# Two Helices on a Winged Helix: A Walk Through One Binder's Redesign

Our target is the ArnR1-like winged helix-turn-helix domain-containing protein from Candidatus Bathyarchaeota archaeon; the sequence here may be one domain of it. Winged helix-turn-helix domains are best known as DNA-binding folds.

Target sequence: MKLDFPSGRRGSLVITVTILRAARKGMLKTHLISSVSLSCEQFNRYLGFLKAKGFVEGYGRLYKTTEKGLELISEFESSPLTRSVLTT

The binder is a small helical protein of 66 residues, and two of its helices face the target.

Starting binder sequence: HSEEDRMEEEYLRAMARRVMRRIRRLERELERAGGADAERIRRELEVKKVALELVLRFLEELRKAQ

Folding the sequences together gives this model.
């Protein structure tokens, strides 16, 4: 699945990292949607991509970042971009 | 600000170059690997390739915003 989302200053990279960080210890889907300010449809596209690639897994309504997902965000955690995402 | 945007762009370009080098190194290692090592390398490659795609897409978005 290709990333095909509308972009702004907080494009697909920022949204992806935000979701993965928010779900590190498990989080309800409704809370994840609120954390990124996306419509349900847009969020489901991100979630579908992340689940398909094995970066996130679901247990009912709870979603948790996998070890593979943690590896993905580690590529960005020391950058000014990830600091901005982390402090929000 | 425009200077902050330029610094962010340069950081992302450096990150993209670093990730591309890691991908090329892993691809060479995969050619010599077998069994569990090959599977580990393929998994790592998948993660790095997704990371690269995200960085390149963000760079494109930054360029268009300027």
């Amino acid at each position: 699945m290709k990333l095909d989302f509308p972009s702004g200053r907080r494009g697909s990279l920022v949204i992806t990292v935000t979701i993965l960080r928010a779900a590190r210890k498990g989080m309800l889907k409704t809370h994840l949607i609120s954390s990124v300010s996306l419509s349900c449809e847009q969020f489901n596209r991100y979630l579908g991509f992340l689940k398909a690639k094995g970066f996130v897994e679901g247990y009912g309504r709870l979603y948790k970042t996998t070890e593979k997902g943690l590896e993905l965000i580690s590529e960005f955690e020391s950058s000014p971009l990830t600091r901005s995402v982390l402090t929000t | 600000h425009s200077e902050e945007d330029r610094m962010e762009e340069e950081y992302l370009r450096a990150m993209a170059r670093r990730v591309m080098r890691r991908i090329r190194r892993l691809e060479r290692e995969l050619e010599r690997a077998g069994g569990a090592d090959a599977e580990r390398i393929r998994r790592e490659l998948e993660v790095k390739k997704v990371a690269l795609e995200l960085v390149l897409r963000f760079l494109e978005e930054l360029r268009k915003a300027q």

Now the site. On the target, a greasy patch including Leu13, Leu72 and Phe76 lies beside charged residues such as Lys68 and Glu75. In the starting binder, helix 1 brings Tyr11 and Met15 to this surface. Helix 2 brings more: Val47, Val50, Ala51, Leu54 and Phe58 pack against it, while Glu46 pairs with the target's Lys68 and Lys48 with its Glu75.

Everything here, structures and outcomes alike, is computed: binding effects are read from modelled complexes, and nothing has been measured. Each design is compared with the running best, which at first is the starting binder.

## 1. F58I + E61M

This design changes two helix 2 positions, F58I + E61M, and together they are computed to be strongly unfavorable. The running best stays the starting binder.

Before the change, the binder's Phe58 packs on the target's Leu13, Val14 and Leu81, and Glu61 only grazes Ser7, Gly11 and Ser12. Afterwards Ile58 keeps Leu13 alone, and Met61 lies against Arg45 and Tyr46, because the whole binder sits differently. Isoleucine is smaller than phenylalanine, which may explain the thinner contact at 58. With two changes and a new pose, though, neither can be blamed by itself.

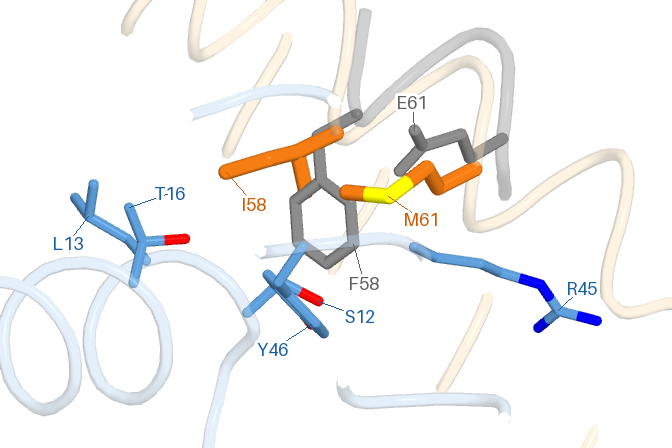
Close-up of F58I + E61M, with the old binder laid onto the new pose: old side chains gray, new ones orange, and target residues Ser12, Leu13, Thr16, Arg45 and Tyr46 blue. Each close-up shows one of several predicted models, with close polar atoms joined by dashes; the discussion ignores those that don't recur across predictions.

## 2. F58K

Here a single change, F58K, puts a charged side chain where the aromatic one was. It is a plain predicted gain, and F58K becomes the running best.

Lys58 still packs on the target's Leu13 but gives up Val14 and Leu81. Elsewhere, the binder's Glu8 now packs on Val85, and Tyr11 trades Pro80 for Thr82. A likely reason is that lysine is greasy along its length and charged only at its tip, so it can cover Leu13 without burying its charge. The contacts alone don't show why that outweighs what phenylalanine offered.

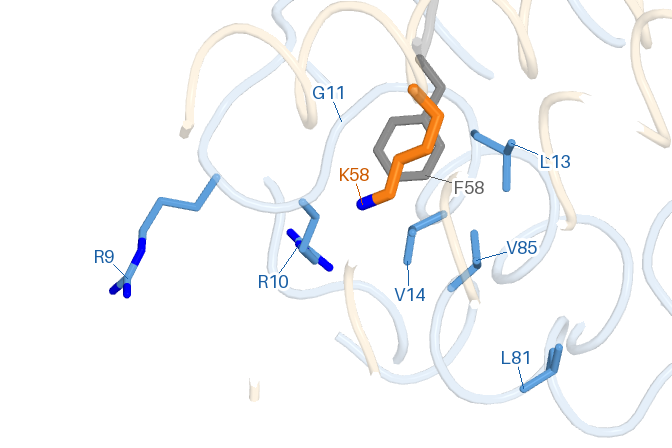
Close-up of F58K, with target residues Arg9, Arg10, Gly11, Leu13, Val14, Leu81 and Val85.

## 3. E8D + R18I + K48R + L54I

Four changes arrive together: E8D + R18I on helix 1 and K48R + L54I on helix 2. The design is predicted to bind far more weakly, so the running best is unchanged.

In the running best, Glu8 packs on the target's Val85, Arg18 comes only loosely near Glu75, and Lys48 forms a salt bridge with Glu75. Leu54 is the most enclosed of the four, set among Leu3, Ser12, Leu13, Thr16 and Phe76. For the new design, the model doesn't settle on a trustworthy placement, so there are no new contacts to read. Each swap looks modest on paper, and nothing here tells us which one does the damage.

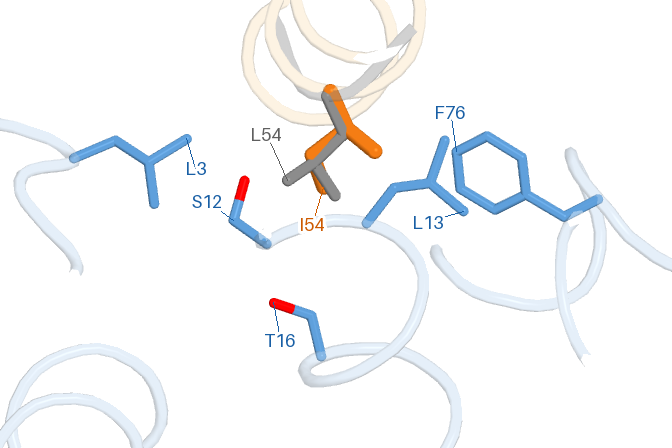
Close-up of L54I, with the variant laid onto the earlier design's pose and target residues Leu3, Ser12, Leu13, Thr16 and Phe76.

## 4. S2A

S2A changes a residue in the loop at the start of the binder. The prediction is essentially neutral, and the running best stays put.

Ser2 has no lasting contact with the target, and neither does Ala2. The small loss of polarity happens away from the interface, which probably explains why so little changes.

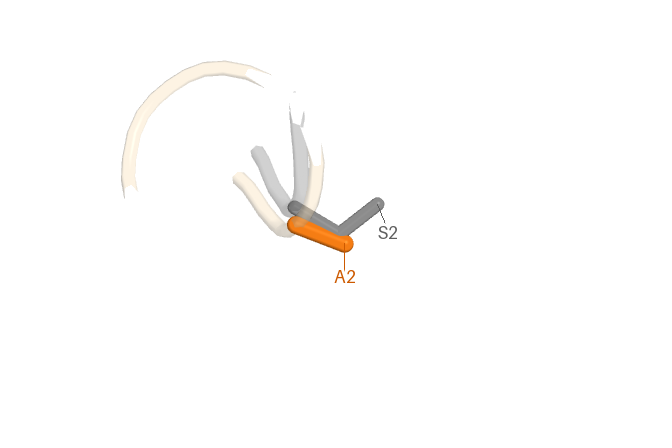
Close-up of S2A, where no target residue is close enough to be drawn.

## 5. E8R + V47A + K48L + E61D

Another group of four: E8R on helix 1, with V47A + K48L + E61D on helix 2. It is computed to be strongly unfavorable and is not carried forward.

Val47 had packed on the target's Lys68, Glu71 and Leu72, and Lys48 had paired with Glu75. In the new model the binder takes up a different pose. Arg8 rests on Phe5, Ala47 on Glu75 and Phe76, and Asp61 forms a salt bridge with Arg45, while Leu48 only skims Leu81 and Thr82. Leucine has no charge to offer Glu75, so losing that pairing may contribute. The four changes can't be separated, however, and the new salt bridge evidently doesn't rescue the prediction.

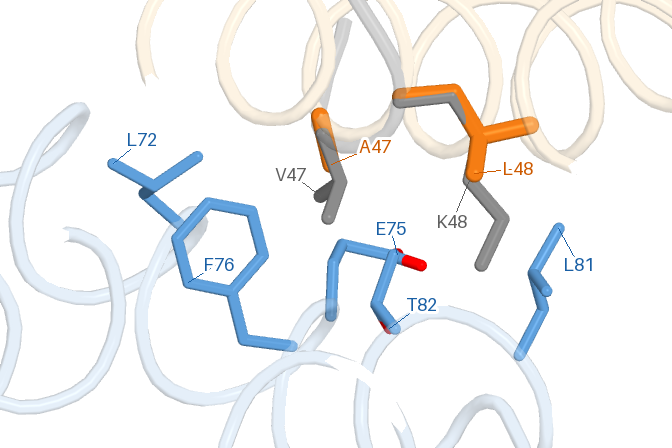
Close-up of V47A and K48L, with the old binder laid onto the new pose and target residues Leu72, Glu75, Phe76, Leu81 and Thr82.

## 6. D37E + K64A

D37E + K64A touches both ends of helix 2. The predicted effect is close to nil, and the running best remains F58K.

Neither Asp37 nor Lys64 holds a lasting contact with the target, and their replacements don't find one. D37E keeps its negative charge; K64A gives up a positive one. Both sites are probably too far from the interface for that to matter much.

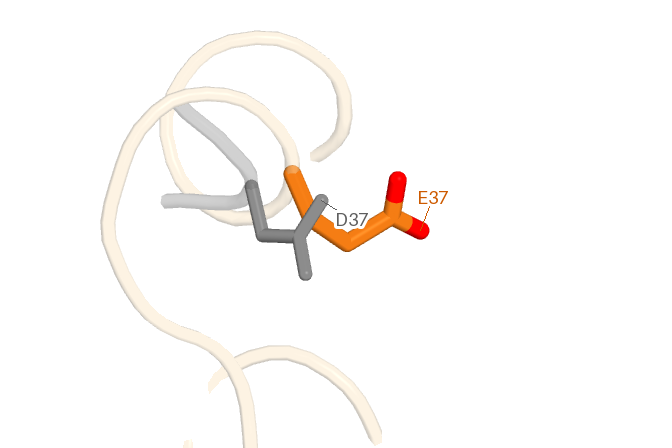
Close-up of D37E, where no target residue is close enough to be drawn.

## 7. Y11H + R57D

This design pairs Y11H on helix 1 with R57D on helix 2. It is predicted to bind more tightly, by a clear step, and becomes the running best.

Tyr11 had packed on the target's Leu81 and Thr82, with a hydrogen bond to Thr82; His11 keeps only the packing on Leu81. At 57, arginine had packed on Leu3 and hydrogen-bonded to its backbone. Asp57 turns instead to Ser12, with a hydrogen bond there. A short acidic side chain is a natural partner for a serine hydroxyl, so this may be part of the gain. The contacts don't divide the credit between the two changes.

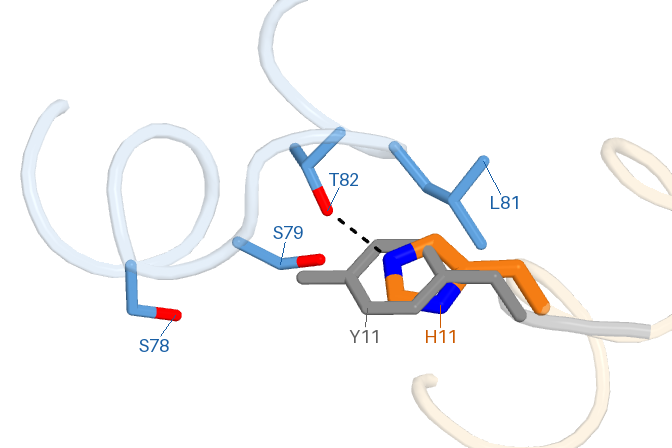
Close-up of Y11H, with target residues Ser78, Ser79, Leu81 and Thr82.

## 8. E46P + V50D + D57Q + E61A

All four changes, E46P + V50D + D57Q + E61A, fall on helix 2. Together they are computed to be unfavorable, and the running best holds.

Glu46 had made salt bridges with the target's Lys53 and Lys68; Pro46 has no steady contact. Val50 had packed on Phe49, Phe55 and Leu72, whereas Asp50 lies on Phe5 and Phe55 and pairs with Lys53. Gln57 still bonds to Ser12 and adds the backbones of Phe5 and Ser12, and Ala61 packs on Arg10. The pose shifts too: His11 gains a hydrogen bond to Ser84 and packing on Val85, Met15 also reaches Val85, and Arg43 leaves Lys68. Proline fits poorly inside a helix, so E46P is a reasonable suspect, though not an isolated one.

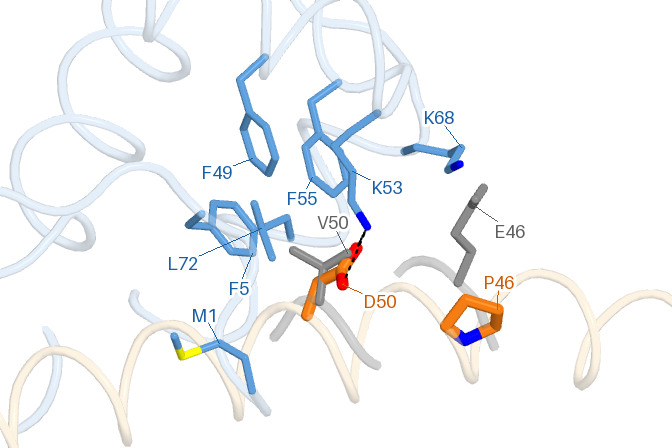
Close-up of V50D and E46P, with target residues Met1, Phe5, Phe49, Lys53, Phe55, Lys68 and Leu72.

## 9. E8R + R43E + V47Y + D57Q

Now E8R on helix 1 joins R43E + V47Y + D57Q on helix 2. The result is a large predicted loss, and the running best carries on unchanged.

Arg8 makes only glancing contact with the target's Val85 and Thr88. Glu43 still packs on Lys68 but loses the salt bridge that Arg43 had with Glu71. Tyr47 picks up Phe55 and keeps Glu71 and Leu72, but lets go of Lys68. Gln57 retains a hydrogen bond to Ser12. Tyrosine is much bulkier than valine, and crowding at 47 could be one cause; the group of changes leaves that open.

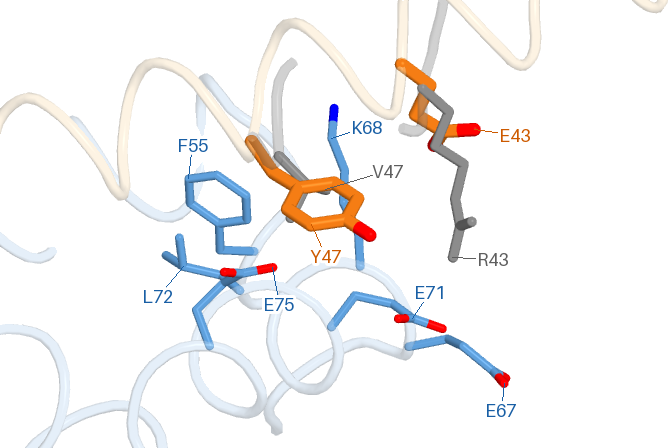
Close-up of V47Y and R43E, with target residues Phe55, Glu67, Lys68, Glu71, Leu72 and Glu75.

## 10. E8I + R43D + E46D + V50A

This design combines E8I on helix 1 with R43D + E46D + V50A on helix 2. It is computed to be favorable, plainly so, and becomes the running best.

Asp43 gives up arginine's bond to the target's Glu71 and forms a salt bridge with Lys68. Asp46 also pairs with Lys68, though it no longer reaches Lys53. Ala50 keeps Phe55 and Leu72 but loses Phe49, and Ile8 lightly touches Leu81, Ser84 and Val85. Nearby, Lys58 gains packing on Val85 while Met15 loses Thr82. Two acids facing one lysine is sensible charge matching and may help, but the share owed to each change is unknown.

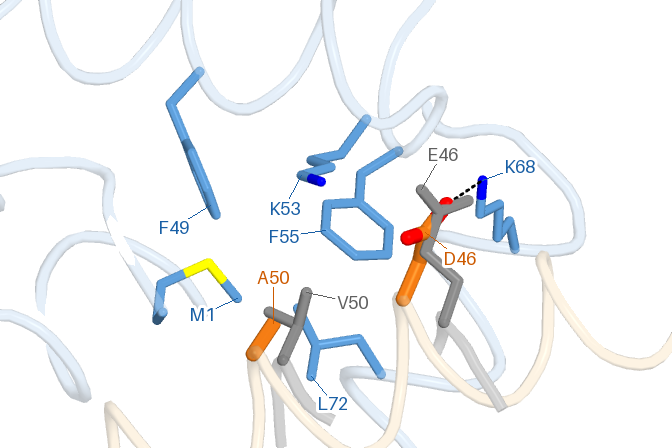
Close-up of V50A and E46D, with target residues Met1, Phe49, Lys53, Phe55, Lys68 and Leu72.

## 11. K58R

K58R swaps one positive side chain for another on helix 2. It is predicted to bind more weakly, a clear step down, and is left behind.

Lys58 packs on the target's Leu13 and Val85 and hydrogen-bonds to Thr88, including its backbone. Arg58 keeps Leu13 and one kind of bond to Thr88, but loses Val85 and the backbone bond. Glu61 gains packing on Gly11, which evidently doesn't make up the difference. Since the charge is the same, the bulkier head of arginine is the likelier reason.

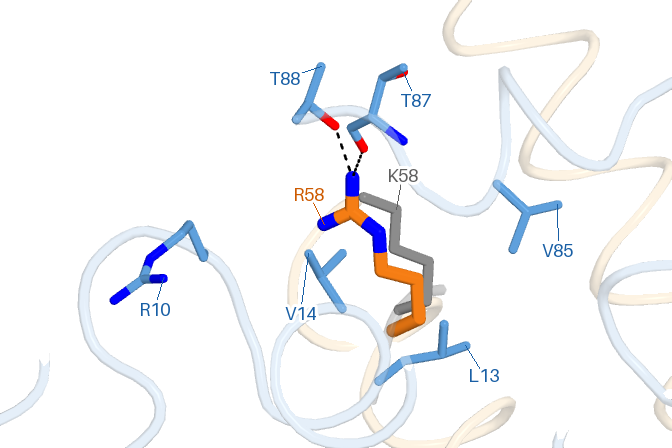
Close-up of K58R, with target residues Arg10, Leu13, Val14, Val85, Thr87 and Thr88.

## 12. I8L + E61N

I8L + E61N makes one change on each helix. The model sees no real difference, and the running best stays.

Leu8 packs more firmly than Ile8 on the target's Leu81 and Val85. Meanwhile Asn61 only brushes Gly11, where Glu61 had hydrogen-bonded to the backbone. A small gain and a small loss may cancel, but with both made at once that is only a guess.

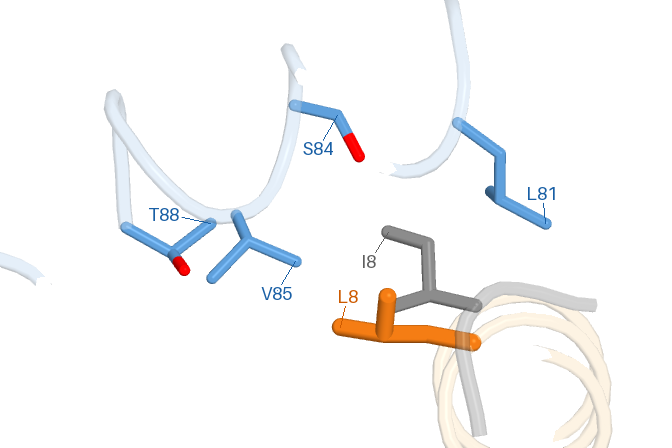
Close-up of I8L, with target residues Leu81, Ser84, Val85 and Thr88.

## 13. A36R

A36R places a long, charged side chain near the start of helix 2. Its predicted effect is negligible, and the running best is kept.

Ala36 has no steady contact with the target, and Arg36, for all its reach, doesn't find one either. Distance from the interface is the probable reason.

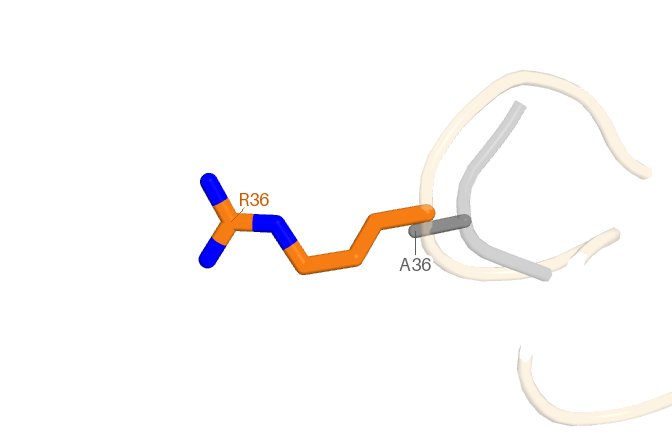
Close-up of A36R, where no target residue is close enough to be drawn.

## 14. I8M + A51I

I8M on helix 1 comes with A51I on helix 2. This is a large predicted loss, and the running best is unaffected.

Ile8 was only a light contact, but Ala51 packs directly on the target's Glu75 and Phe76. The new complex has no dependable modelled pose, so we can't see where either new side chain goes. Isoleucine is considerably larger than alanine, and there may be no room for it at 51. That remains a suspicion, because I8M changes alongside it.

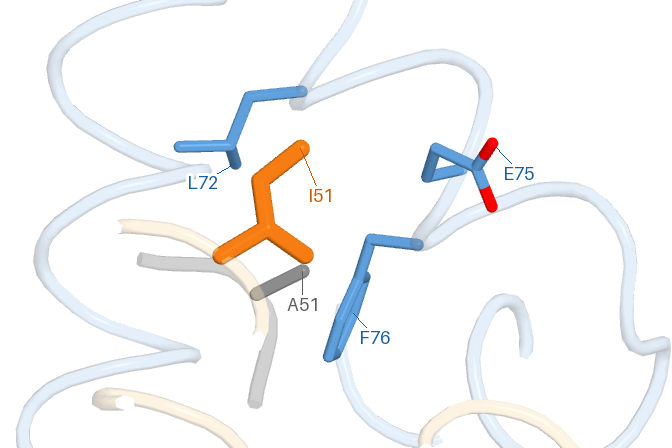
Close-up of A51I, with target residues Leu72, Glu75 and Phe76.

## 15. K48N

K48N is a single change in the middle of helix 2. It is computed to be unfavorable, clearly but not drastically, and the running best stands.

Lys48 packs on the target's Glu75 and forms a salt bridge with it. Asn48 is shorter and uncharged, and hardly meets Glu75 at all. His11 picks up a hydrogen bond to Thr82, without restoring the prediction. Because nothing else is altered, the lost charge pairing is a good candidate for the cause.

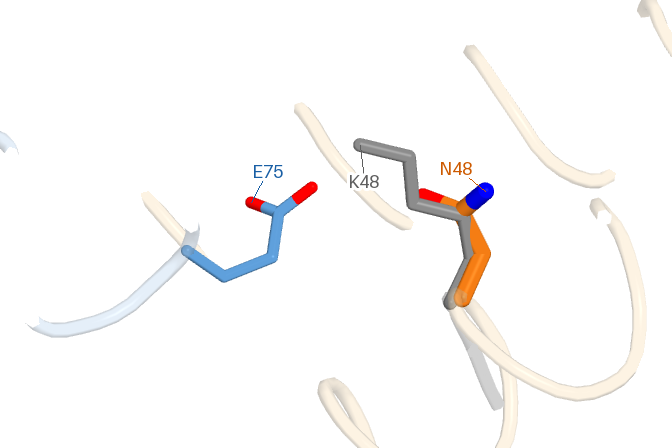
Close-up of K48N, with target residue Glu75.

## 16. V47L

V47L replaces one greasy side chain on helix 2 with a slightly larger one. It is predicted to bind far more weakly, and the running best remains in place.

Leu47 keeps the target's Glu71 and Leu72 and even adds Phe55. Its neighbors pay for it: Asp43 and Asp46 no longer pack on Lys68, nor Lys48 on Glu75. The extra bulk probably disturbs the close fit of helix 2, so one more contact at 47 costs several around it.

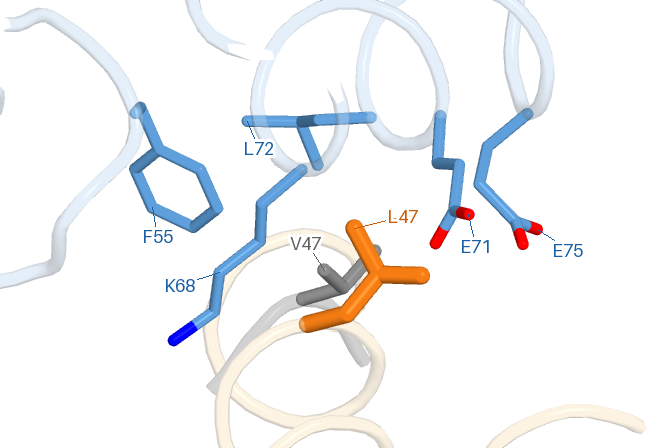
Close-up of V47L, with target residues Phe55, Lys68, Glu71, Leu72 and Glu75.

## 17. I8Q + E53K + V55K + E61K

I8Q on helix 1 is joined by three new lysines on helix 2, E53K + V55K + E61K. The combination is computed to be strongly unfavorable, and the running best doesn't move.

In the running best, Glu53 packs on the target's Phe5, Val55 packs on Phe76, and Glu61 hydrogen-bonds to the backbone of Gly11. The new design yields no pose worth reading. Position 61 lies near the target's Arg9 and Arg10, so added positive charge may be unwelcome there, but no single change is isolated.

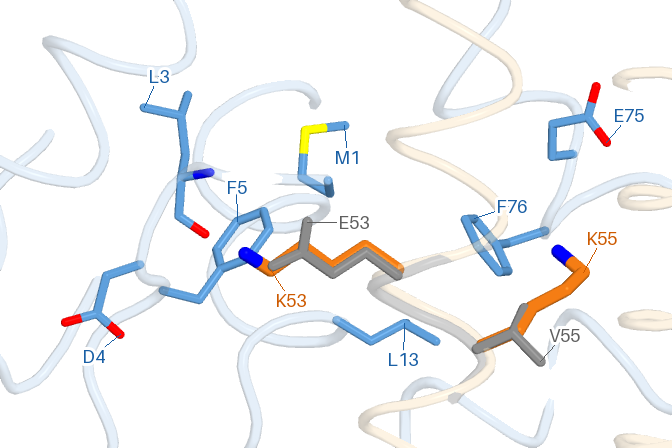
Close-up of E53K and V55K, with the variant laid onto the earlier design's pose and target residues Met1, Leu3, Asp4, Phe5, Leu13, Glu75 and Phe76.

## 18. V55T

V55T trades a greasy side chain on helix 2 for a polar one of similar size. The computed outcome is level with the running best, which is retained.

Val55 packs on the target's Phe76; Thr55 touches it only lightly. The similar size may soften the effect, and this contact appears to carry little of the predicted binding.

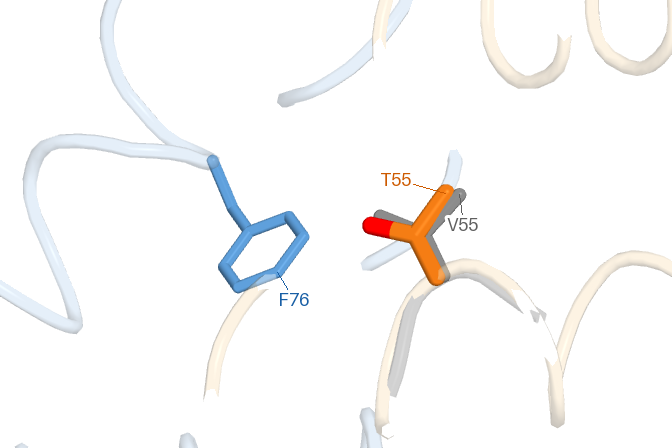
Close-up of V55T, with target residue Phe76.

## 19. V55E + K58Y

V55E + K58Y changes two helix 2 positions at once. The prediction barely moves, and the running best is kept.

Glu55 still packs on the target's Phe76, though its negative charge sits near that of Glu75. Tyr58 holds Leu13 and Val85 but loses both of lysine's hydrogen bonds to Thr88. Tyrosine's aromatic surface may compensate for those bonds, but the paired changes could also be masking each other.

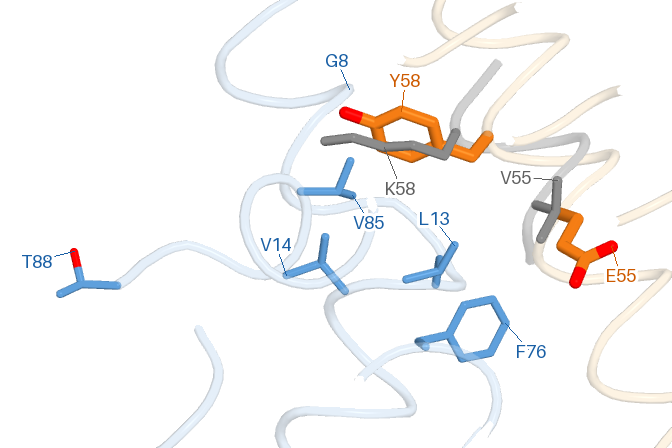
Close-up of K58Y and V55E, with target residues Gly8, Leu13, Val14, Phe76, Val85 and Thr88.

## Where the Designs End Up

The overall best is the tenth design, which carries F58K, then Y11H + R57D, then E8I + R43D + E46D + V50A. It is predicted to bind far more tightly than the starting binder.

Final binder sequence: HSEEDRMIEEHLRAMARRVMRRIRRLERELERAGGADAERIRDELDVKKAALELVLDKLEELRKAQ

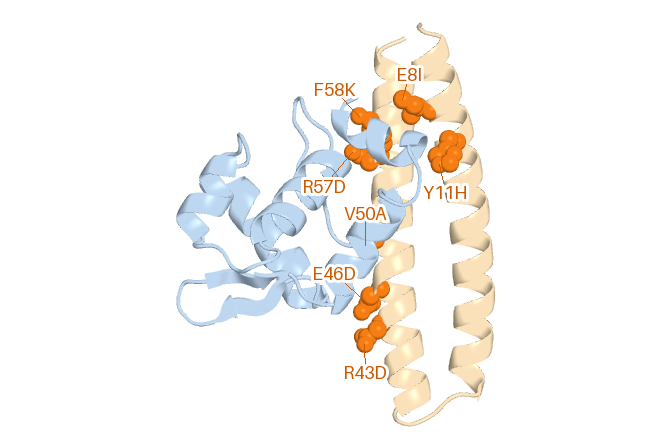
The whole final complex, with the target in pale blue, the binder in pale orange, and side chains that differ from the start shown as orange spheres.

## What This Target Wants From a Binder

The predictions favor a helix 2 that lies close, with small greasy side chains where space is short. Val47 faces the target's Glu71 and Leu72, and leucine alone is costly there; alanine and tyrosine appear only in losing groups. Ala51 sits against Glu75 and Phe76, where a larger side chain is doubtful but not tested by itself. Ala50 works against Phe55 and Leu72. Leu54 fills the greasy pocket around Leu13 and Phe76, and is best left alone, since its one replacement came within a losing group.

Around that core, charge should match. Lysine at 48 suits the target's Glu75, and losing it is unfavorable even as a single change. Acids at 43 and 46 suit Lys68, though their benefit was seen only in combination. Asp57 offers a hydrogen bond to Ser12, again with its credit shared.

Position 58 wants a side chain that covers Leu13 and can also reach Val85 and Thr88. Lysine does this best among the single changes; arginine is predicted to be weaker, and tyrosine holds level only alongside V55E.

Other positions are more forgiving. Threonine at 55 changes little, and leucine at 8 is tolerated together with asparagine at 61. Positions 2 and 36 are quiet on their own, as are 37 and 64 as a pair, so they are poor places to look for gains. What to avoid is extra bulk at 47, an uncharged residue at 48, and, more tentatively, proline at 46 or new lysines around 53, 55 and 61.